Target, a RelE/ParE family toxin of a type II toxin-antitoxin system from Alphaproteobacteria (possibly a single domain): MTRALKFRPAARRNVKRLAVFLGEAPESIADALIRKLENETDRLRRTPFIGRPLRDTPLREWITRYGRSAYVIRYTVSDKAVTIVRLWHGKENRPR

Starting binder, a 125-residue nanobody: QVQLVESGGGSVQAGGSLRLSCAASGRTDSIRTMAWFRQAPGKERENVAVIYLQFGLTYYAESVKGRFTISRDNAKNTVYLQMNSLKPEDTAVYYCAAAERSSGSLSSPPYYNYWGQGTQVTVSS

Backbone model:
């Protein structure tokens, strides 16, 4: 049984800000990043527990890399859905 | 298995506005990207605007930036093209296109799996 993939409005705004920062032409680096993020969020839909849980919350985080940068996807999991809450650029990928 | 139906085309004087609609039906849950293309007589079909359905991210051809807006109805599988400040050079058949998850160029027709039959837009001086 496959969970739905949902995006909170803040997550959609986060992606739009990332795209503006990197350029918006369809052939741009921003397009490749957006496709990477689509693939990663679909991966979280299929395998939602690979992200690390945030202590004492229903939230999880998945960190992915694209080029020289890390990107953080914060999400929740229910029986019926994976909900993407926020996405942002990490300045560097630190384990702590 | 996806059908796309455009509507909203017609004739308008330069400076006017039109709103095109593209209704998607059938097995639409696999569609990730929708776009508008246009083709004037004797010219190649060209990309006008693109929308990533999951994020709502949009791209526009340089010739239409600031004048055209692509959008979607979240409750329906419908994408719109609001065309403002129309010019005679915008005269063309406008096509709706849709793609499943794909690689390649979003501005290129082969990227898109499904196409509507087109709607004519005519802008007179």
């Amino acid at each position: 049984m496959t969970r739905a993939l949902k995006f909170r409005p803040a997550a959609r705004r986060n992606v739009k800000r990332l795209a503006v920062f990197l350029g918006e032409a369809p052939e741009s680096i921003a397009d490749a990043l957006i496709r990477k993020l689509e693939n990663e969020t679909d991966r979280l839909r299929r395998t939602p527990f690979i992200g690390r849980p945030l202590r004492d919350t229903p939230l999880r985080e998945w960190i992915t890399r694209y080029g020289r940068s890390a990107y953080v996807i914060r999400y929740t999991v229910s029986d019926k859905a994976v909900t993407i809450v926020r996405l942002w650029h990490g300045k560097e990928n630190r384990p702590r | 298995q996806v059908q796309l139906v455009e509507s909203g085309g017609g004739s308008v004087q330069a400076g006017g506005s039109l709103r095109l609609s593209c209704a998607a039906s059938g097995r639409t849950d696999s569609i990730r990207t929708m776009a508008w293309f246009r083709q004037a007589p004797g010219k190649e079909r060209e990309n006008v605007a693109v929308i990533y359905l999951q994020f709502g991210l949009t791209y526009y051809a340089e010739s239409v930036k600031g004048r055209f807006t692509i959008s979607r109805d979240n409750a329906k599988n419908t994408v719109y093209l609001q065309m403002n400040s129309l010019k005679p050079e915008d005269t063309a058949v406008y096509y709706c296109a849709a793609a499943e998850r794909s690689s390649g160029s979003l501005s290129s027709p082969p990227y898109y799996n499904y196409w509507g039959q087109g709607t004519q837009v005519t802008v007179s001086s």

The site combines helical and strand residues of the target, numbered sequentially along its chain, as the nanobody's are along its own. From the binder's CDR2 loop, Phe55 lies among target Phe7, Val15, Ile34, Leu37 and Glu38, with Gln54 against Leu5 and Phe7, and Leu57 against Ala19 and Ile34. Binder Tyr52 hydrogen-bonds to target Asp31, while CDR3 reaches target Glu27, Asp31 and Asn39.

All structures and outcomes here are computed predictions, and no binding has been measured. Each round alters the template, meaning the best design so far.

## Round 1: positions 59 and 102

With Tyr59Ile in CDR2 and Ser102Ile in CDR3, predicted affinity falls. Binder Tyr59 only grazes target Ala30 and Ile34, as Ser102 does target Arg35, and the variant cannot be placed reliably. Such light contacts explain little, and neither replacement can be singled out.

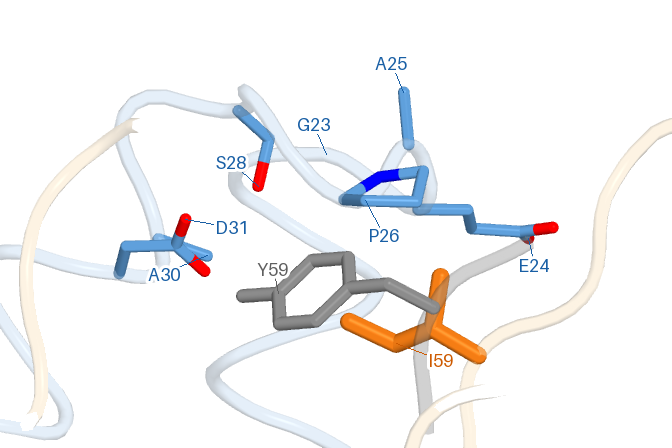
Tyr59Ile near target Pro26, Ala30 and Asp31, with the old side chain gray, the new one orange and target residues blue. These views use one predicted model apiece and draw its polar contacts as dashes; the discussion ignores those that don't recur across predictions.

## Round 2: positions 55, 101 and 104

Phe55Asp, Arg101Ser and Gly104Asp together are predicted to be severely damaging, leaving no dependable binding mode. In the template, binder Phe55 occupies a largely nonpolar pocket, Arg101 hydrogen-bonds to target Asn39, and Gly104 has no stable partner. Burying a carboxylate beside target Glu38 is a plausible cause, although the other replacements may contribute.

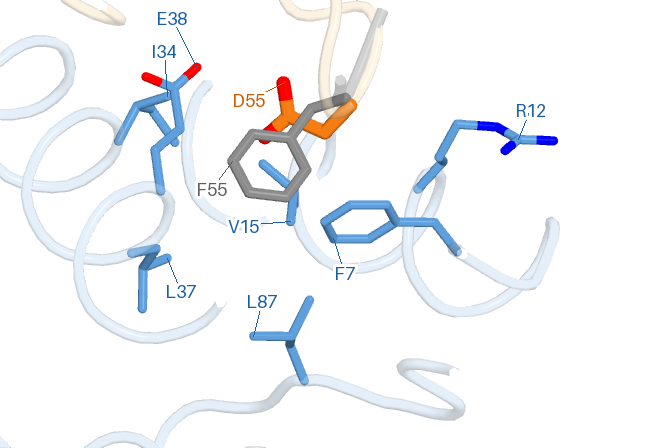
Phe55Asp, overlaid on the earlier pose, among target Phe7, Val15, Ile34, Leu37 and Glu38.

## Round 3: positions 54, 56 and 104

Predicted binding is improved by Gln54Ile, Gly56Glu and Gly104Ala. Binder Ile54 keeps the contact with target Phe7 and exchanges Leu5 for Glu38. Where Gly56 had no steady partner, Glu56 forms a salt bridge with target Arg12, and Ala104 now brushes target Ser28 and Asp31. The binder repositions, and its Leu106 loosens from Asp31.

Charge pairing and a more hydrophobic side chain beside Phe7 may both help, but their effects cannot be separated. All three replacements enter the template.

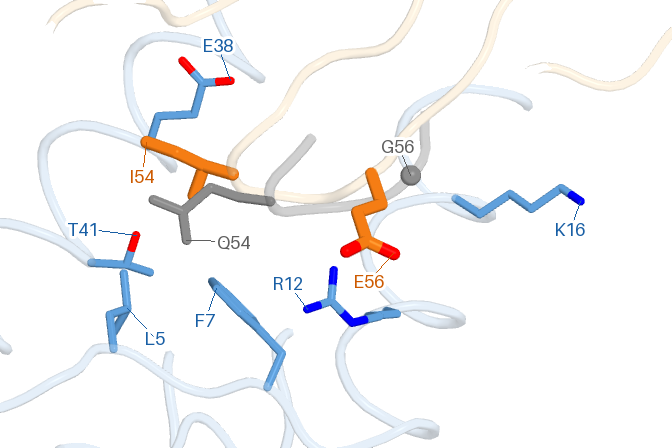
Gln54Ile and Gly56Glu beside target Leu5, Phe7, Arg12 and Glu38.

## Round 4: positions 52 and 106

Tyr52Glu with Leu106Asp reduces predicted binding. Binder Glu52 still touches target Ile34, but lacks the tyrosine's hydrogen bond to Asp31 and brings a negative charge close to Glu38. Binder Asp106 loses the leucine's faint contact with Asp31. Both add acid to an already acidic surface, so repulsion is a reasonable suspect.

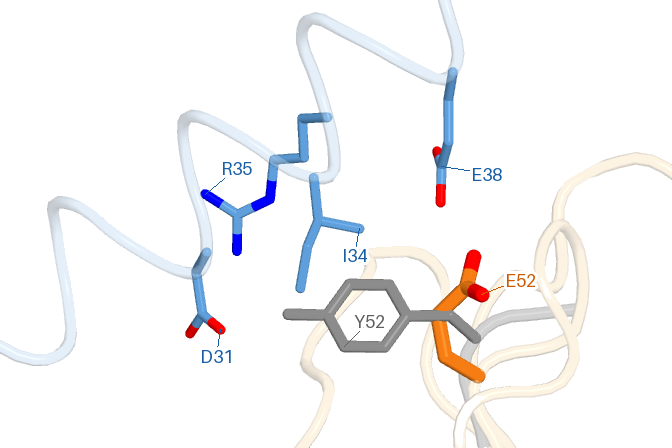
Tyr52Glu with target Asp31, Ile34, Arg35 and Glu38.

## Round 5: position 33

Thr33Ile, in CDR1, is predicted to be advantageous and is carried forward. The threonine only skims target Arg35, whereas isoleucine rests against it, presumably using the nonpolar stretch of the arginine side chain. Next door, binder Arg32 gains a hydrogen bond to target Asn39 and a salt bridge with Asp42, and binder Tyr52 meets target Glu38. Some of the benefit may therefore come from better-seated neighbours.

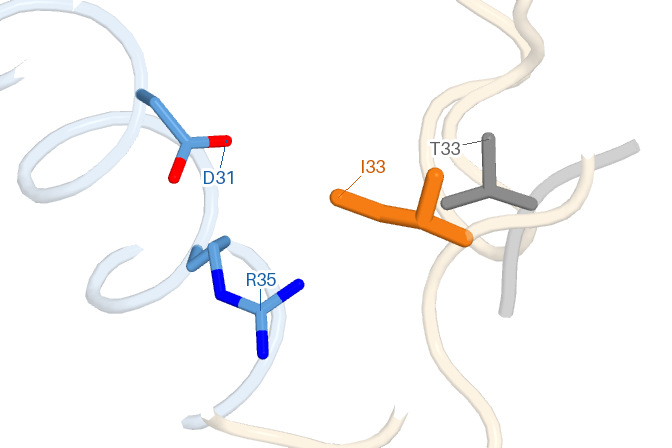
Thr33Ile next to target Asp31 and Arg35.

## Round 6: positions 102 and 105

Predicted affinity falls sharply with Ser102Ala and Ser105Asp, and no reliable complex emerges. In the template, binder Ser102 hydrogen-bonds to target Arg35 through its backbone, which alanine could in principle also do. Binder Ser105 sits near target Glu27, where an aspartate might be repelled. That suggests a cause without isolating it.

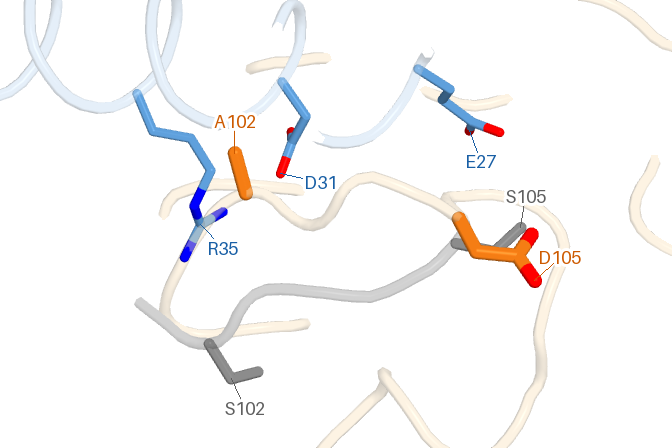
Ser102Ala and Ser105Asp, overlaid on the earlier pose, near target Glu27, Asp31 and Arg35.

## Round 7: position 100

Glu100Val, in CDR3, is predicted to be highly damaging. The glutamate's backbone hydrogen-bonds to target Arg35, but valine has no lasting contact. The binder's CDR1 also loses its hold, with Arg32 leaving target Asn39 and Asp42 and Ile33 leaving Arg35. New hydrogen bonds from binder Ser102 to target Glu38 and from the Ala104 backbone to Asp31 do not compensate. The β-branched valine may reshape CDR3 and disturb the adjacent loop.

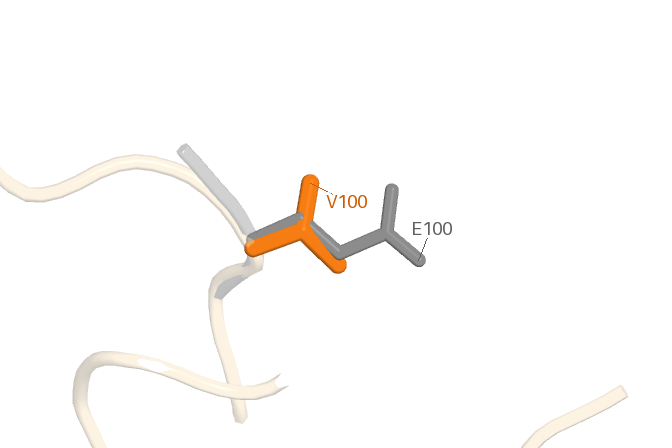
Glu100Val, with the old binder overlaid on the new pose and no target residue near enough to draw.

## Round 8: position 106

With Leu106Arg, predicted affinity rises. The leucine lies against target Asp31 and bonds to Glu27 only through its backbone. Arginine instead rests along Glu27 and forms a salt bridge with it. A long, positive side chain seems a better match for this acidic patch than a hydrocarbon one, and Arg106 joins the template.

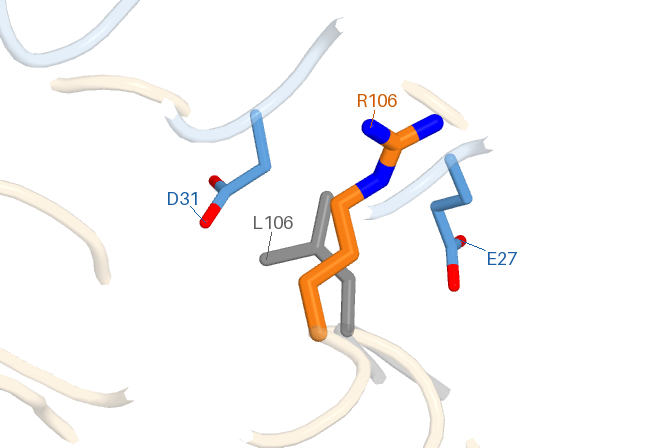
Leu106Arg beside target Glu27 and Asp31.

## Round 9: position 57

Leu57Gly greatly reduces predicted binding, and the model finds no convincing placement. Binder Leu57 covers target Val15, Lys16, Ala19 and Ile34, a patch that glycine has no side chain to reach. Lost hydrophobic burial, perhaps compounded by a more flexible CDR2, is the likely reason.

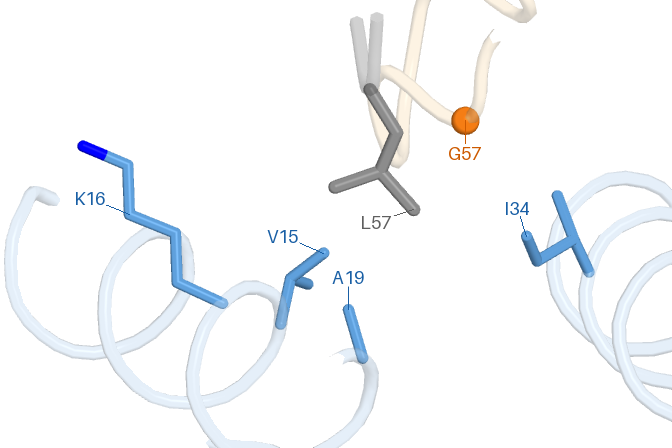
Leu57Gly with target Val15, Lys16, Ala19 and Ile34.

## Round 10: position 55

Phe55Tyr is predicted to be damaging. By now, binder Phe55 nestles among target Phe7, Val15, Leu37, Glu38, Thr41 and Leu87, with backbone hydrogen bonds to Arg12 and Glu38. Tyrosine loses those bonds and touches only Phe7, Arg12 and Val15.

The binder moves, so that its Arg32 and Ser102 engage target Glu38, while Arg32 releases Asn39 and Tyr52 draws back from Asp31 and Arg35. The pocket appears to accommodate an added hydroxyl poorly.

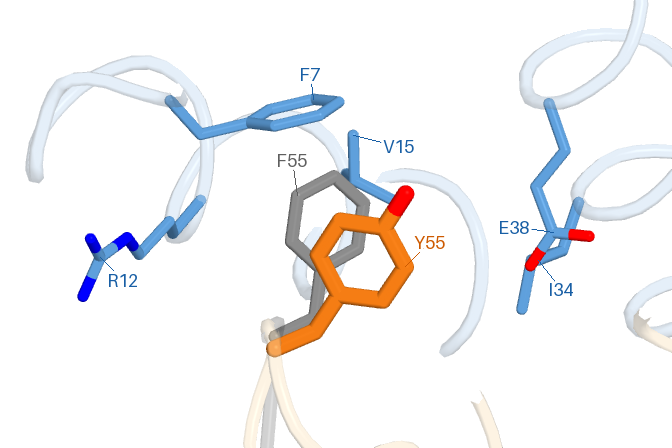
Phe55Tyr, with the old binder overlaid on the new pose, near target Phe7, Arg12, Val15 and Glu38.

## Round 11: position 111

Predicted affinity falls with Tyr111Trp in CDR3. The tyrosine lies against target Asp31 and Arg35 and hydrogen-bonds to both, while tryptophan merely leans on Arg35. Binder Tyr52 also loses its grip on these residues. New contacts from binder Ile54, Arg101 and Ser102 do not make up for this, suggesting that the tyrosine hydroxyl matters more here than a larger ring.

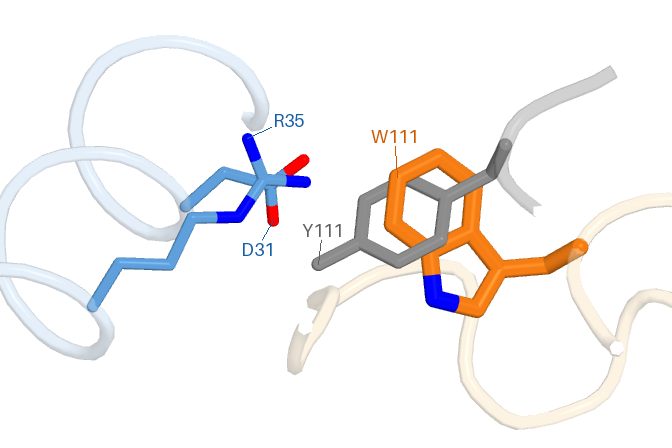
Tyr111Trp beside target Asp31 and Arg35.

## Round 12: positions 33, 56 and 106

Ile33Thr, Glu56Tyr and Arg106Lys together lower predicted affinity steeply. Binder Thr33 loses what had become a light touch on target Asp31 and Arg35. Tyr56 contacts target Arg12 but cannot form a salt bridge, and Lys106 keeps the salt bridge to target Glu27 without arginine's close fit. Binder Tyr52, Ile54 and Phe55 also shed contacts. Several losses may be adding up, with no one replacement shown to be responsible.

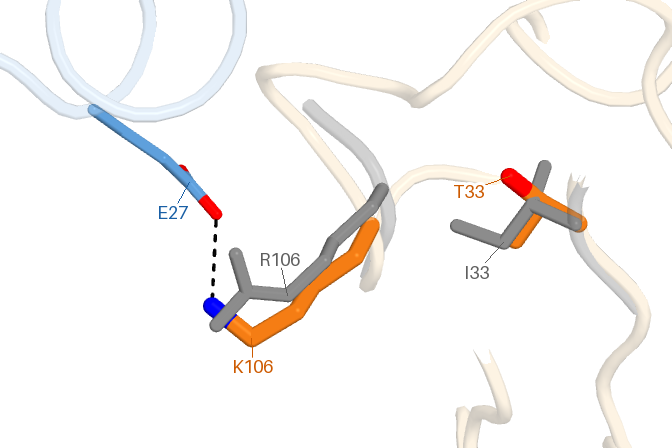
Arg106Lys and Ile33Thr, with the old binder overlaid on the new pose and target Glu27 drawn.

## Round 13: positions 53, 55 and 59

Predicted binding is much reduced by Leu53Gly, Phe55Gln and Tyr59Phe, and the complex becomes too uncertain to interpret. In the template, binder Leu53 only skirts target Glu38, and Tyr59 skirts Ala19 and Ile34. Putting a polar amide in the Phe55 pocket is the likeliest problem, though glycine could also loosen the loop.

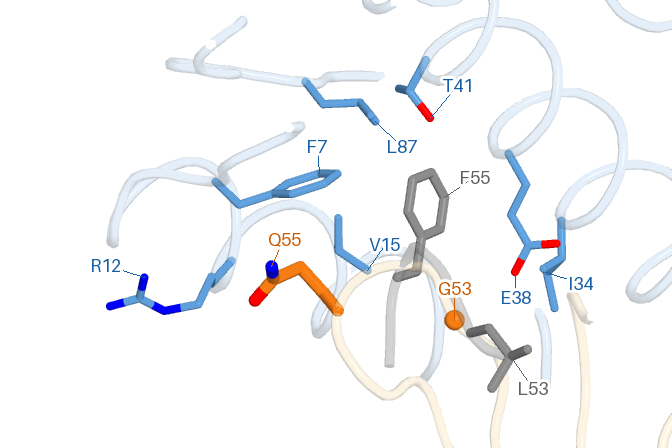
Phe55Gln and Leu53Gly near target Phe7, Val15, Ile34, Glu38 and Leu87.

## Round 14: positions 55 and 107

Combining Phe55Tyr with Ser107Tyr is predicted to be very damaging. Binder Tyr55 retains only target Phe7 and Val15, while Tyr107 meets target Pro26 in place of the serine's glancing contact with Glu27. The binder is again displaced, weakening its Arg32 and Tyr52 contacts despite gains at Ile54, Arg101 and Ser102. The decline exceeds that for Phe55Tyr alone, so the bulky Tyr107 probably adds a cost.

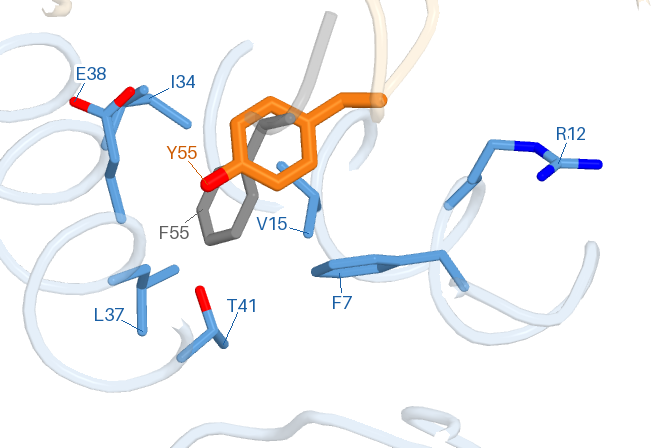
Phe55Tyr among target Phe7, Arg12, Val15, Leu37 and Glu38.

## Round 15: position 107

Ser107Arg lowers predicted affinity. Unlike the serine, arginine lies against target Glu27 and forms a salt bridge, although binder Phe55 loses touch with target Leu87. The contacts do not readily explain the decline. Binder Arg106 already pairs with Glu27, so another large cation may add little while subtly straining the fit.

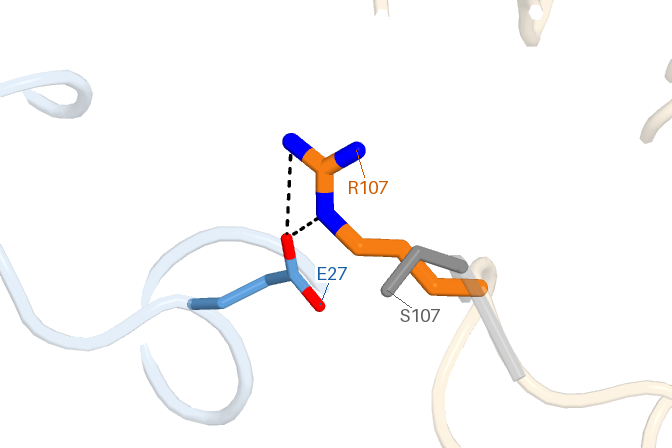
Ser107Arg next to target Glu27.

## Round 16: position 52

With Tyr52Lys, predicted binding is reduced. The tyrosine spans target Asp31, Ile34, Arg35 and Glu38 and hydrogen-bonds to Asp31. Lysine engages only Glu38, through a salt bridge. As the binder resettles, its Ile54 leaves target Phe7 and Arg12 for Thr41 and Asp42, and its Arg32 releases Asn39. Both charges have now fared poorly here, the acid as part of a pair, which suggests that the broad ring and its hydroxyl are what suit this surface.

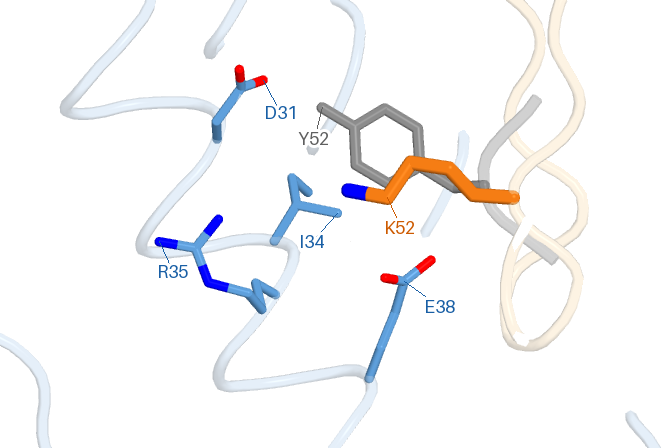
Tyr52Lys among target Asp31, Ile34, Arg35 and Glu38.

## Round 17: positions 55, 102 and 111

Phe55Met, Ser102His and Tyr111Glu bring a large fall in predicted affinity. Binder Met55 preserves the backbone hydrogen bonds and much of the pocket contact, but misses target Thr41 and Leu87. His102, like serine, just brushes target Arg35. Glu111 loses the tyrosine's hold on target Asp31 and Arg35, and binder Arg32 and Tyr52 also lose contacts, though Arg106 gains Asp31. An underfilled pocket and the missing tyrosine could both contribute.

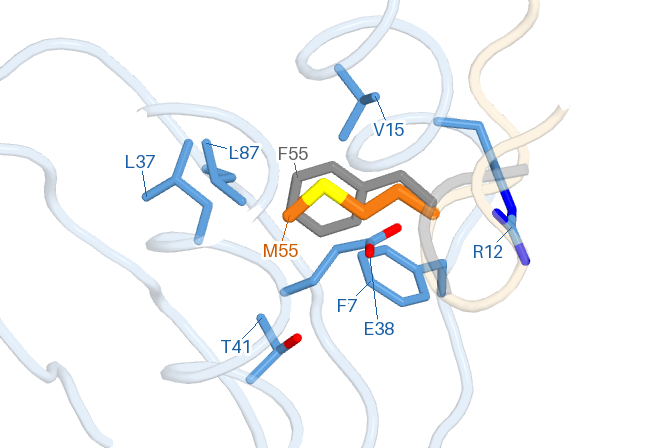
Phe55Met with target Phe7, Val15, Leu37, Thr41 and Leu87.

## Round 18: positions 59 and 101

Tyr59Pro with Arg101Gly improves predicted binding, and both are retained. Binder Pro59 gives up the tyrosine's marginal contact with target Ala19 and Ile34, while Gly101 stays lightly in touch with target Arg35, as arginine did. Binder Ser107 gains a hydrogen bond to target Glu27, and Tyr52 loses contact with Arg35.

These small differences do not clearly account for the gain. Altered loop shape or removal of a positive charge near Arg35 might help, but neither replacement is tested alone.

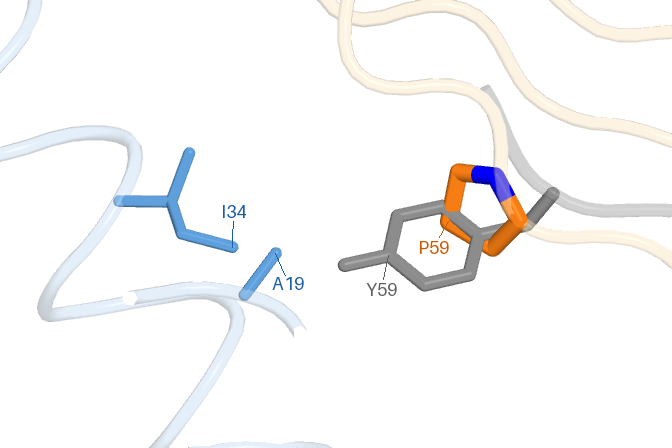
Tyr59Pro near target Ala19 and Ile34.

## The resulting design

The best design overall comes from round 18 and carries Thr33Ile, Gln54Ile, Gly56Glu, Tyr59Pro, Arg101Gly, Gly104Ala and Leu106Arg. Its predicted binding is far better than that of the starting nanobody, and its interface is modelled with confidence.

Final sequence: QVQLVESGGGSVQAGGSLRLSCAASGRTDSIRIMAWFRQAPGKERENVAVIYLIFELTPYAESVKGRFTISRDNAKNTVYLQMNSLKPEDTAVYYCAAAEGSSASRSSPPYYNYWGQGTQVTVSS

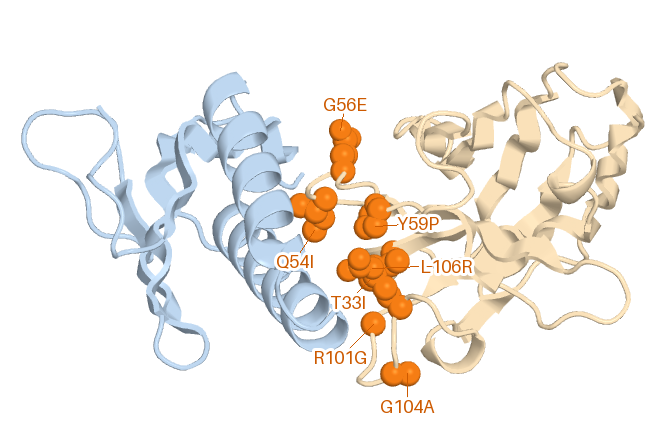
The whole final complex, with the target pale blue, the binder pale orange and side chains that differ from the start as orange spheres.

## What this target wants

The predictions favor a hydrophobic core built by the binder's CDR2. Phenylalanine at 55 fills the pocket lined by target Phe7, Val15, Leu37 and Leu87, and leucine at 57 covers Val15, Ala19 and Ile34. Alongside them, binder Ile54 rests on target Phe7 and Glu56 pairs with Arg12, although these two were only introduced as part of a group.

Around that core, the predictions favor binder tyrosines at 52 and 111, both hydrogen-bonding to target Asp31, and arginine at 106 facing Glu27. Isoleucine at 33 appears to help binder Arg32 reach target Asn39 and Asp42. Glu100 is best kept, as are the small polar serines at 105 and 107 near target Glu27.

The models argue against polar or charged side chains at binder position 55, removing the side chain at 57, valine at 100, bulk at 107, and probably acids facing target Glu27, Asp31 or Glu38. A new salt bridge does not by itself ensure a predicted gain, as Lys52 and Arg107 show, so each replacement should also be judged by the contacts it leaves intact.